Designing a minibinder against a nitroreductase domain-containing protein

The target is a nitroreductase domain-containing protein from Planctomycetota.

Target sequence: MNEVIEQMLAHRSIRRFTDDPVHDADIASAVEAGQMASTSENIQSYCMIRIRDEARLERLVELTGGQTKVARCGAFFVVCGDTRRHRLLIERGDRSYDARFEALLLSIVDASLFAQNAVLAFESMGYGACYIGGLRNDLPRVQELLGFPEGVFPFFGLCIGRPDQSPTTRPRLPMDSVLFEESWPEERGMLESLDAYDRTMVDYYRTRVGNPVGTGPAPQGWADRMIEKFTTPTRPAVAPYFRKQGASLD

Starting binder sequence: MTLAEIIDRLGPIVAERLRRIGIYLSHDEIEDLIEEVVEEFIKEYGPDIDLDELGRFIKQWLRRLGVYI

Backbone model:
Amino acid sequence: MNEVIEQMLAHRSIRRFTDDPVHDADIASAVEAGQMASTSENIQSYCMIRIRDEARLERLVELTGGQTKVARCGAFFVVCGDTRRHRLLIERGDRSYDARFEALLLSIVDASLFAQNAVLAFESMGYGACYIGGLRNDLPRVQELLGFPEGVFPFFGLCIGRPDQSPTTRPRLPMDSVLFEESWPEERGMLESLDAYDRTMVDYYRTRVGNPVGTGPAPQGWADRMIEKFTTPTRPAVAPYFRKQGASLD
Amino acid sequence: MTLAEIIDRLGPIVAERLRRIGIYLSHDEIEDLIEEVVEEFIKEYGPDIDLDELGRFIKQWLRRLGVYI
């Protein structure tokens, strides 16, 4: 097994960081590596904003719902879908931008591939990373803070820093739950495989909070967390915000 | 009382109060928040945790970060 695969298999989100800096040269290398991610038709529908200002970082702690790691990591970034550069070119040519959902979808995919390639580069340099979805809790105020124009869609934050924790790797679904042959599989047995994974995840969740397996009450399992997540509204203001920012969502 | 028990008892309450003001945190984010606050509580008041006192402390801690639940 080669070093790239070993690094990828060892991934664990890092949510506590030392005071050590993230060097500008390392950021440059990670951004260059990120830009080599695949991007459909060379569209490159992403950008990334580094936040250094202490007052802005403290504001972002508030706006993410108290995620103090935003202000305590070595480098914090807001990762965006960027259709603004294309809009500027189109407007200069006296044409109209087609804002239908495909354009937003391309930017979501592009920004995610860019960010994950950059994260792999950061991790290869000994940094840890954490994605901050809480950025989407109050996008209008994030926009007010950072000055996003129409056509820029902030998707998530990214904390980078030297790890100050050593968590275990989080178990993933079994291979046969994610890799199928030829077509959508027969669904018989799918719930049985998910039940087995759920039992594994209960054990993981216990150890994540410092309890040995088999002691104390069982934490809520993965299956119940997914049921709760997808049967209750989550961030219902995101779609209206993206429409306001220039995505038709049609 | 263990961190796991505190998270089990207070996590859903904190998550619901945050949701009421439009803040949606994942289970991991709630766990990390509670862990951090418990560490601060123990530093200030010692390891003998009363859930009512901790609940008030969580509210105050979030308020200092600009989050009003």

All structures and binding outcomes described here are computed, not measured.

1. Q: What happens to binding if the starting design, our first incumbent, takes D28I+E36Q? A: Predicted binding gets weaker. In binder helix 2, I28 rests against target R170 but loses the aspartate's salt bridges to R170 and R208. Binder Q36 still hydrogen-bonds to target T68 but gives up the bridge to R72, and the binder shifts position. Removing negative charge from opposite these arginines is the likely cost.

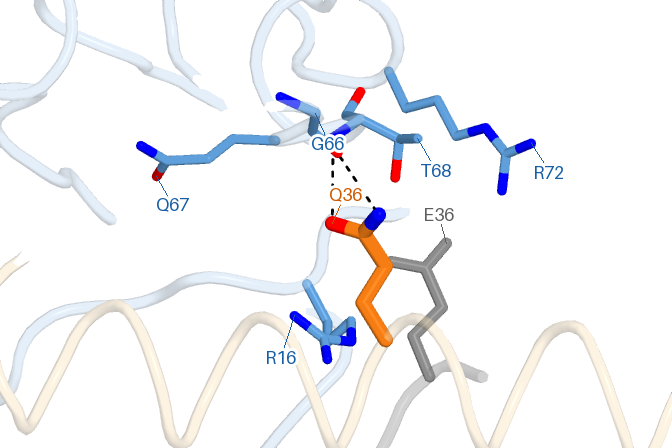
E36Q near target T68 and R72, with the old side chain gray, the new one orange and target residues blue. These views use one predicted model apiece and draw its polar contacts as dashes; the discussion ignores those that don't recur across predictions.

2. Q: Does L25Y+G66N help or hurt? A: It hurts predicted binding badly. Both binder loop residues only graze the target in the incumbent, yet the mutant cannot be placed reliably. The contacts do not explain this; perhaps tyrosine is too bulky, or the end loop needs glycine's flexibility.

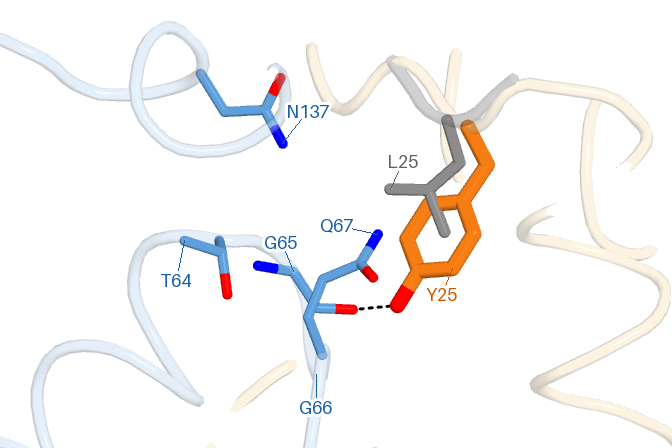
L25Y with target T64, G65, Q67 and N137.

3. Q: Would T2S+H27F+L65R+V67F bind any differently from the incumbent? A: Yes, more weakly, by prediction. Binder F27 lies against target R225 and E228 but lacks histidine's hydrogen bond to Q220. In binder helix 3, R65 loses leucine's fit against target V61, G66 and T68. These losses may outweigh binder F67's added contact with target G66, while binder S2 stays peripheral.

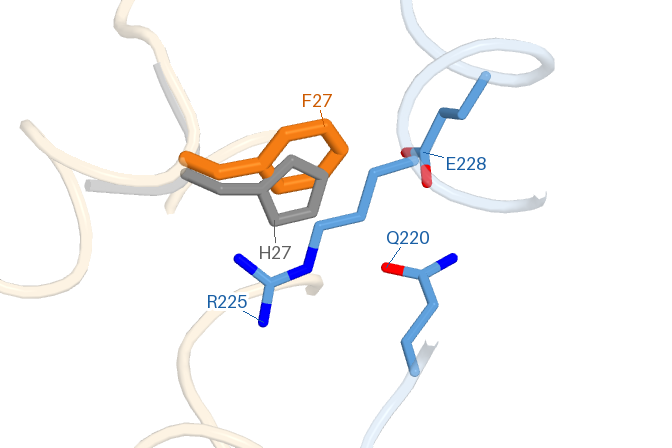
H27F with target Q220, R225 and E228.

4. Q: If G22D+D32E+E36L+L65I were adopted, would it be worth keeping? A: No, computed binding declines. Binder E32 keeps its charge but pairs with target K69 instead of R15 and R208, suggesting that side-chain length matters too. Binder L36 can neither hydrogen-bond to target T68 nor pair with R72, and binder I65 also loses its packing against T68. The binder's loop position 22 remains marginal.

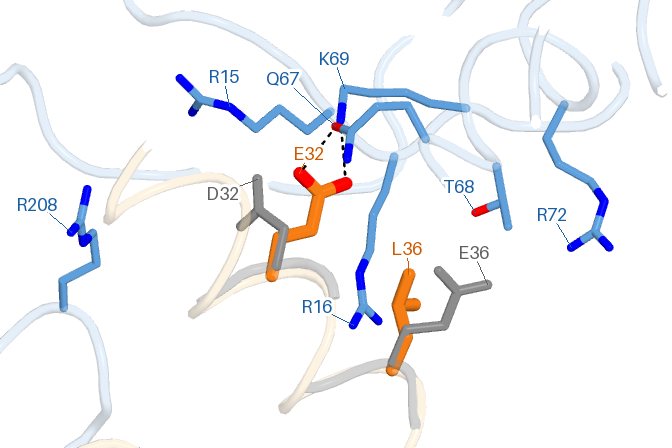
D32E+E36L with target R15, T68, K69, R72 and R208.

5. Q: What happens to binding with D28Y+D32E+L62Q+L65H? A: It is predicted to get much weaker, and no dependable bound arrangement emerges. The mutations alter the binder aspartates that engage target R15, R170 and R208, and make two helix 3 leucines polar. Both charge pairing and hydrophobic packing plausibly suffer, though their shares cannot be separated.

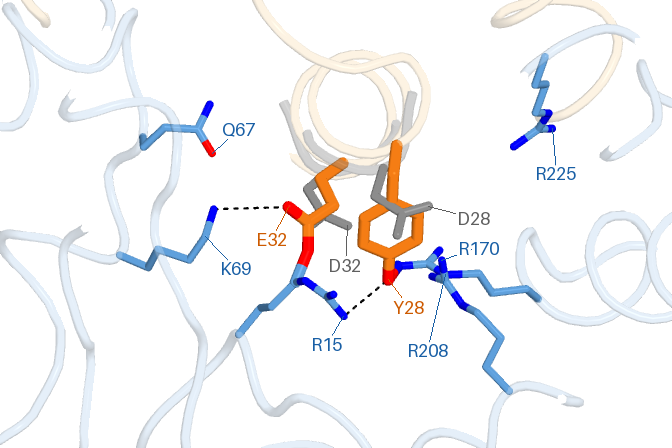
D28Y+D32E with target R15, R170 and R208.

6. Q: Does H27M+D28W+D32Y+V67Q help or hurt? A: It hurts severely in the prediction, leaving the binder's placement uncertain. Bulky aromatics replace binder D28 and D32, and probably suit the target's arginine cluster poorly. The mutant also replaces binder H27, which hydrogen-bonds to target Q220, and binder V67, which sits against target E62 and G65.

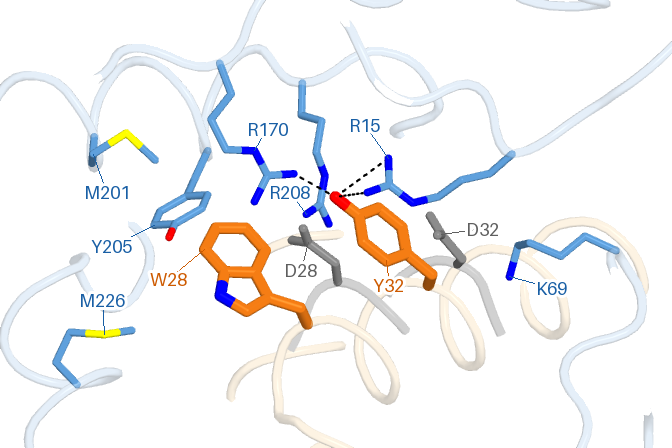
D28W+D32Y with target R15, R170, Y205 and R208.

7. Q: Would L3V+E36P change how the binder holds the target? A: Yes, the modelled hold is far weaker. Binder P36 loses glutamate's links to target T68 and R72, and binder V3 loses a faint touch on target V209. Proline may also distort helix 2, where binder E31 no longer pairs with target R225.

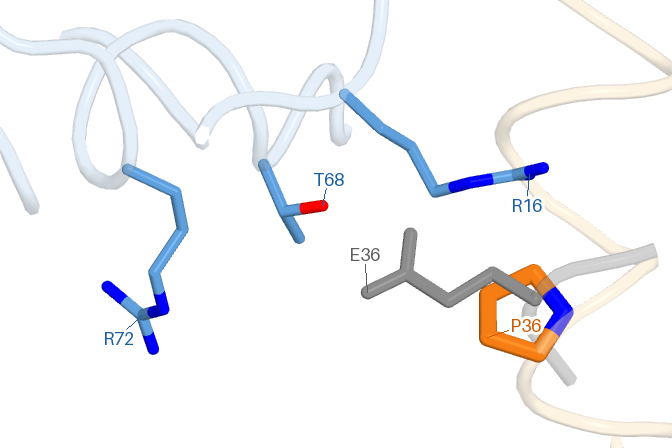
E36P with target R16, T68 and R72.

8. Q: Would A15R+F41Y be worth keeping for binding purposes? A: Yes, predicted binding improves, and this mutant becomes the incumbent. In binder helix 1, A15 makes no lasting target contact, whereas the longer, positive arginine forms a salt bridge with target E228. Binder position 41 stays off the interface with either ring. The new bridge is the likeliest explanation, although neither mutation is tested alone.

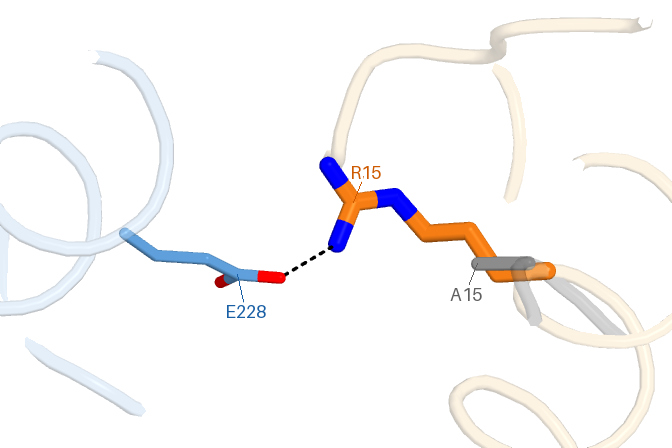
A15R with target E228.

9. Q: What happens to binding if we go with T2S+D8A+I58A+W61Y? A: It is predicted to improve, so these mutations join A15R+F41Y in the new incumbent. Binder positions 8 and 58 make no persistent target contact before or after, and S2 loses a slight touch on target N211. Binder Y61 only brushes target T68 and R72, where tryptophan rested against T68. The contacts do not explain the gain.

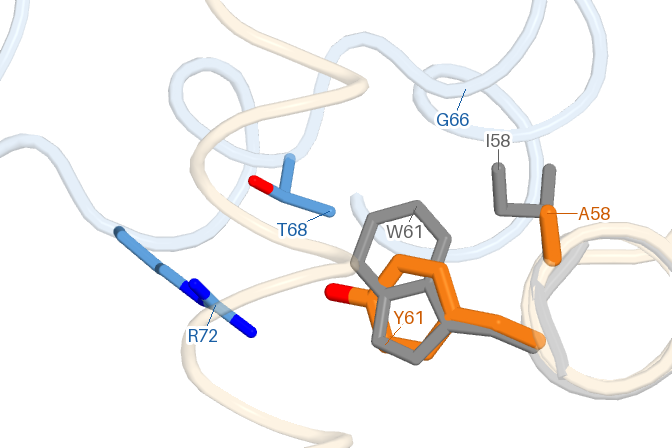
W61Y+I58A with target G66, T68 and R72.

10. Q: Does E39K+G66Q help or hurt? A: It hurts computed binding greatly. In binder helix 2, E39 forms a salt bridge with target R16; lysine puts a positive charge beside that arginine, presumably turning attraction into repulsion. Binder Q66 gains contact with target E62, but losing the loop glycine may carry its own cost.

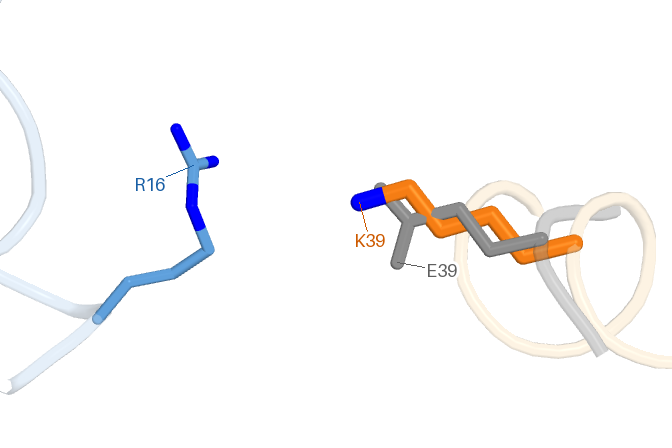
E39K with target R16.

11. Q: Would I23H+D32W bind any differently from the incumbent? A: Yes, it is expected to bind more weakly. Binder loop residue H23 adds contact with target L63 and a hydrogen bond to the backbone of target G65. Binder W32, however, merely leans on target R15, where aspartate formed salt bridges with it and R208. Binder E35 also loses its bridge to target R16. The lost charge pairing probably outweighs the loop's gains.

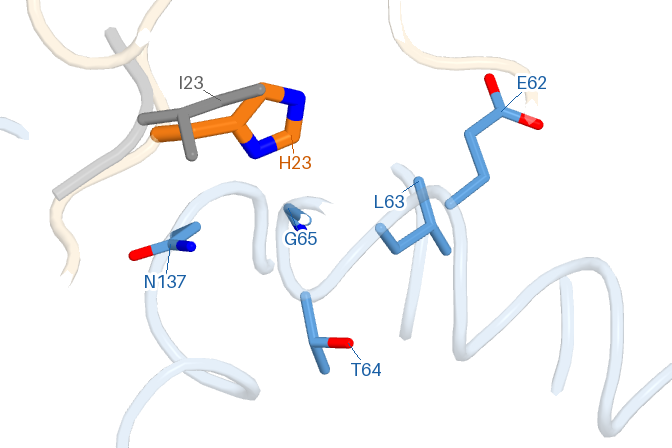
I23H with target L63 and G65.

12. Q: If A4E+E36N+L62Q+L65W were adopted, would it be worth keeping? A: No, predicted binding declines sharply. Binder N36 hydrogen-bonds to target R16 and T68 but loses the salt bridge to R72. In binder helix 3, W65 no longer fits against target G66, and Q62 loses a light touch on target G65. Binder E4 trades contact with target P217 for a hydrogen bond to N211. The new hydrogen bonds apparently cannot offset the losses.

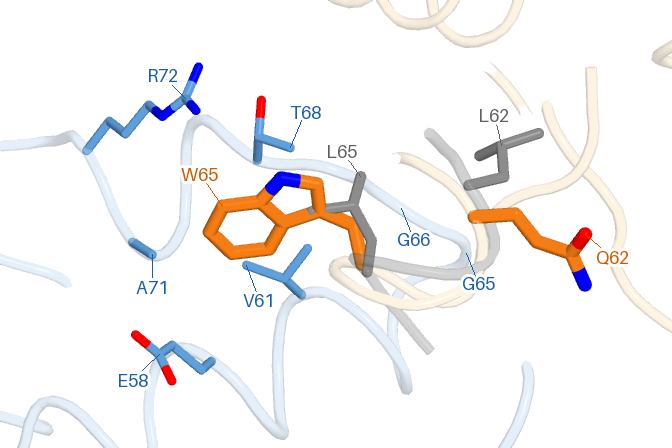
L65W+L62Q with target V61, G65, G66 and T68.

13. Q: What happens to binding with L25F+E36D+Y61H+L62P? A: It gets far weaker in the prediction, with no trustworthy placement from which to read new contacts. Binder L25, Y61 and L62 only skim the target in the incumbent. Proline could disrupt helix 3, and the shorter binder D36 might not reach target T68 and R72 as glutamate does.

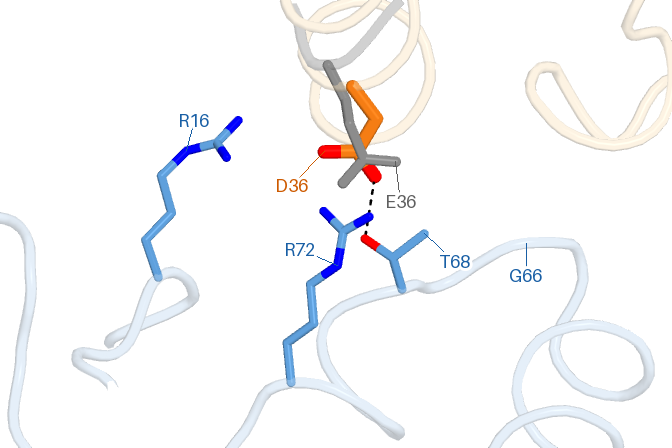
E36D with target R16, T68 and R72.

14. Q: Does R15F+G22I+E39M+L65N help or hurt? A: It hurts modelled binding heavily, and the bound arrangement is unresolved. Besides changing the peripheral binder G22, it removes the charges that pair binder R15 with target E228 and binder E39 with target R16. It also swaps the leucine beside target V61 for polar asparagine. Any of these could contribute.

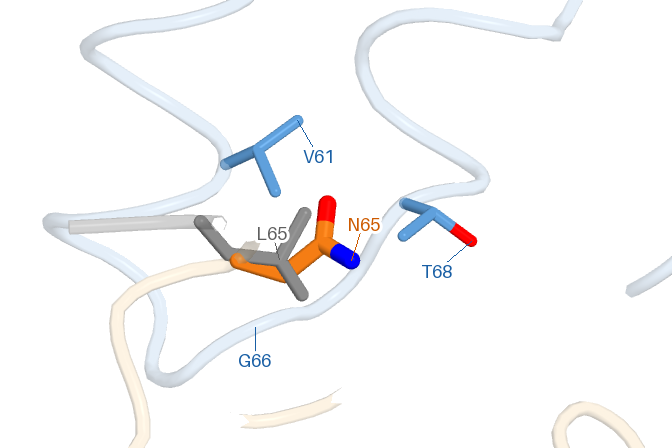
L65N with target V61, G66 and T68.

15. Q: Would G11Y+Y24D+K43R+G66K bind any differently from the incumbent? A: Yes, far more weakly by prediction, with no reliable position on the target. In the incumbent, loop residue Y24 lies against target T234, R235 and P236 and makes backbone hydrogen bonds with N137 and R235. A small, charged aspartate is unlikely to replace that ring. Binder positions 11, 43 and 66 have little or no target contact beforehand, but their mutations may matter too.

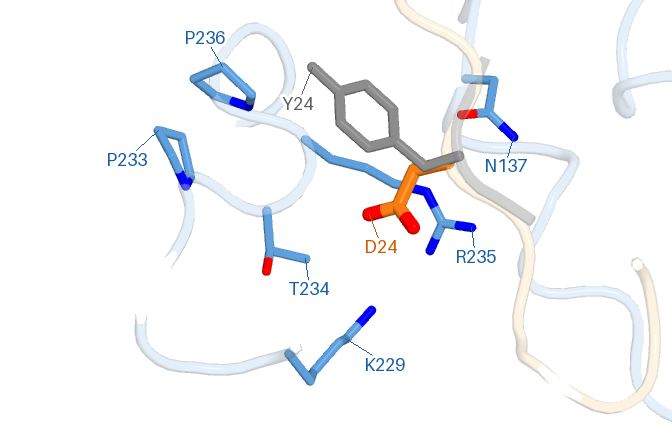
Y24D with target N137, T234, R235 and P236.

The best design overall is mutant 9, which carries T2S+D8A+A15R+F41Y+I58A+W61Y. It is predicted to bind far better than the start, and its interface is modelled with confidence.

Final binder sequence: MSLAEIIARLGPIVRERLRRIGIYLSHDEIEDLIEEVVEEYIKEYGPDIDLDELGRFAKQYLRRLGVYI

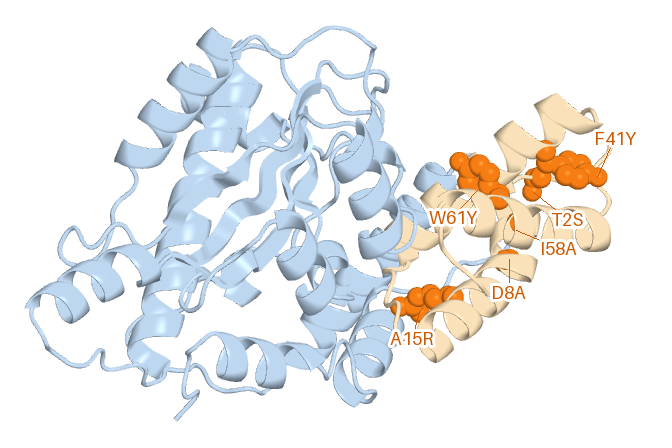
The final complex, with the target pale blue, the binder pale orange and side chains that differ from the start as orange spheres.

What this target wants, according to the predictions, is an acidic helix facing its arginines. Binder D28 and D32 engage target R15 and R208, with D28 also reaching R170. Binder E31 pairs with target R208 and R225, binder E35 and E39 with target R16, and binder E36 with target R72 while hydrogen-bonding to T68. Positive charge appears welcome at binder position 15, opposite target E228.

Around these charges, the predictions favor keeping the binder's aromatic Y24 against target T234 to P236, its polar H27 hydrogen-bonded to target Q220 and E228, and its hydrophobic L65 against target V61, G66 and T68. Binder A4, I7, I23 and V67 add nonpolar packing.

The predictions disfavor mutants that neutralize, reverse or resize the tested helix 2 acids, put proline in a helix, or replace binder Y24, H27 or L65. Mutants altering the binder's lightly contacting L25, L62 or G66 also fare poorly. Because every mutant combines mutations, these preferences for individual positions remain inferences.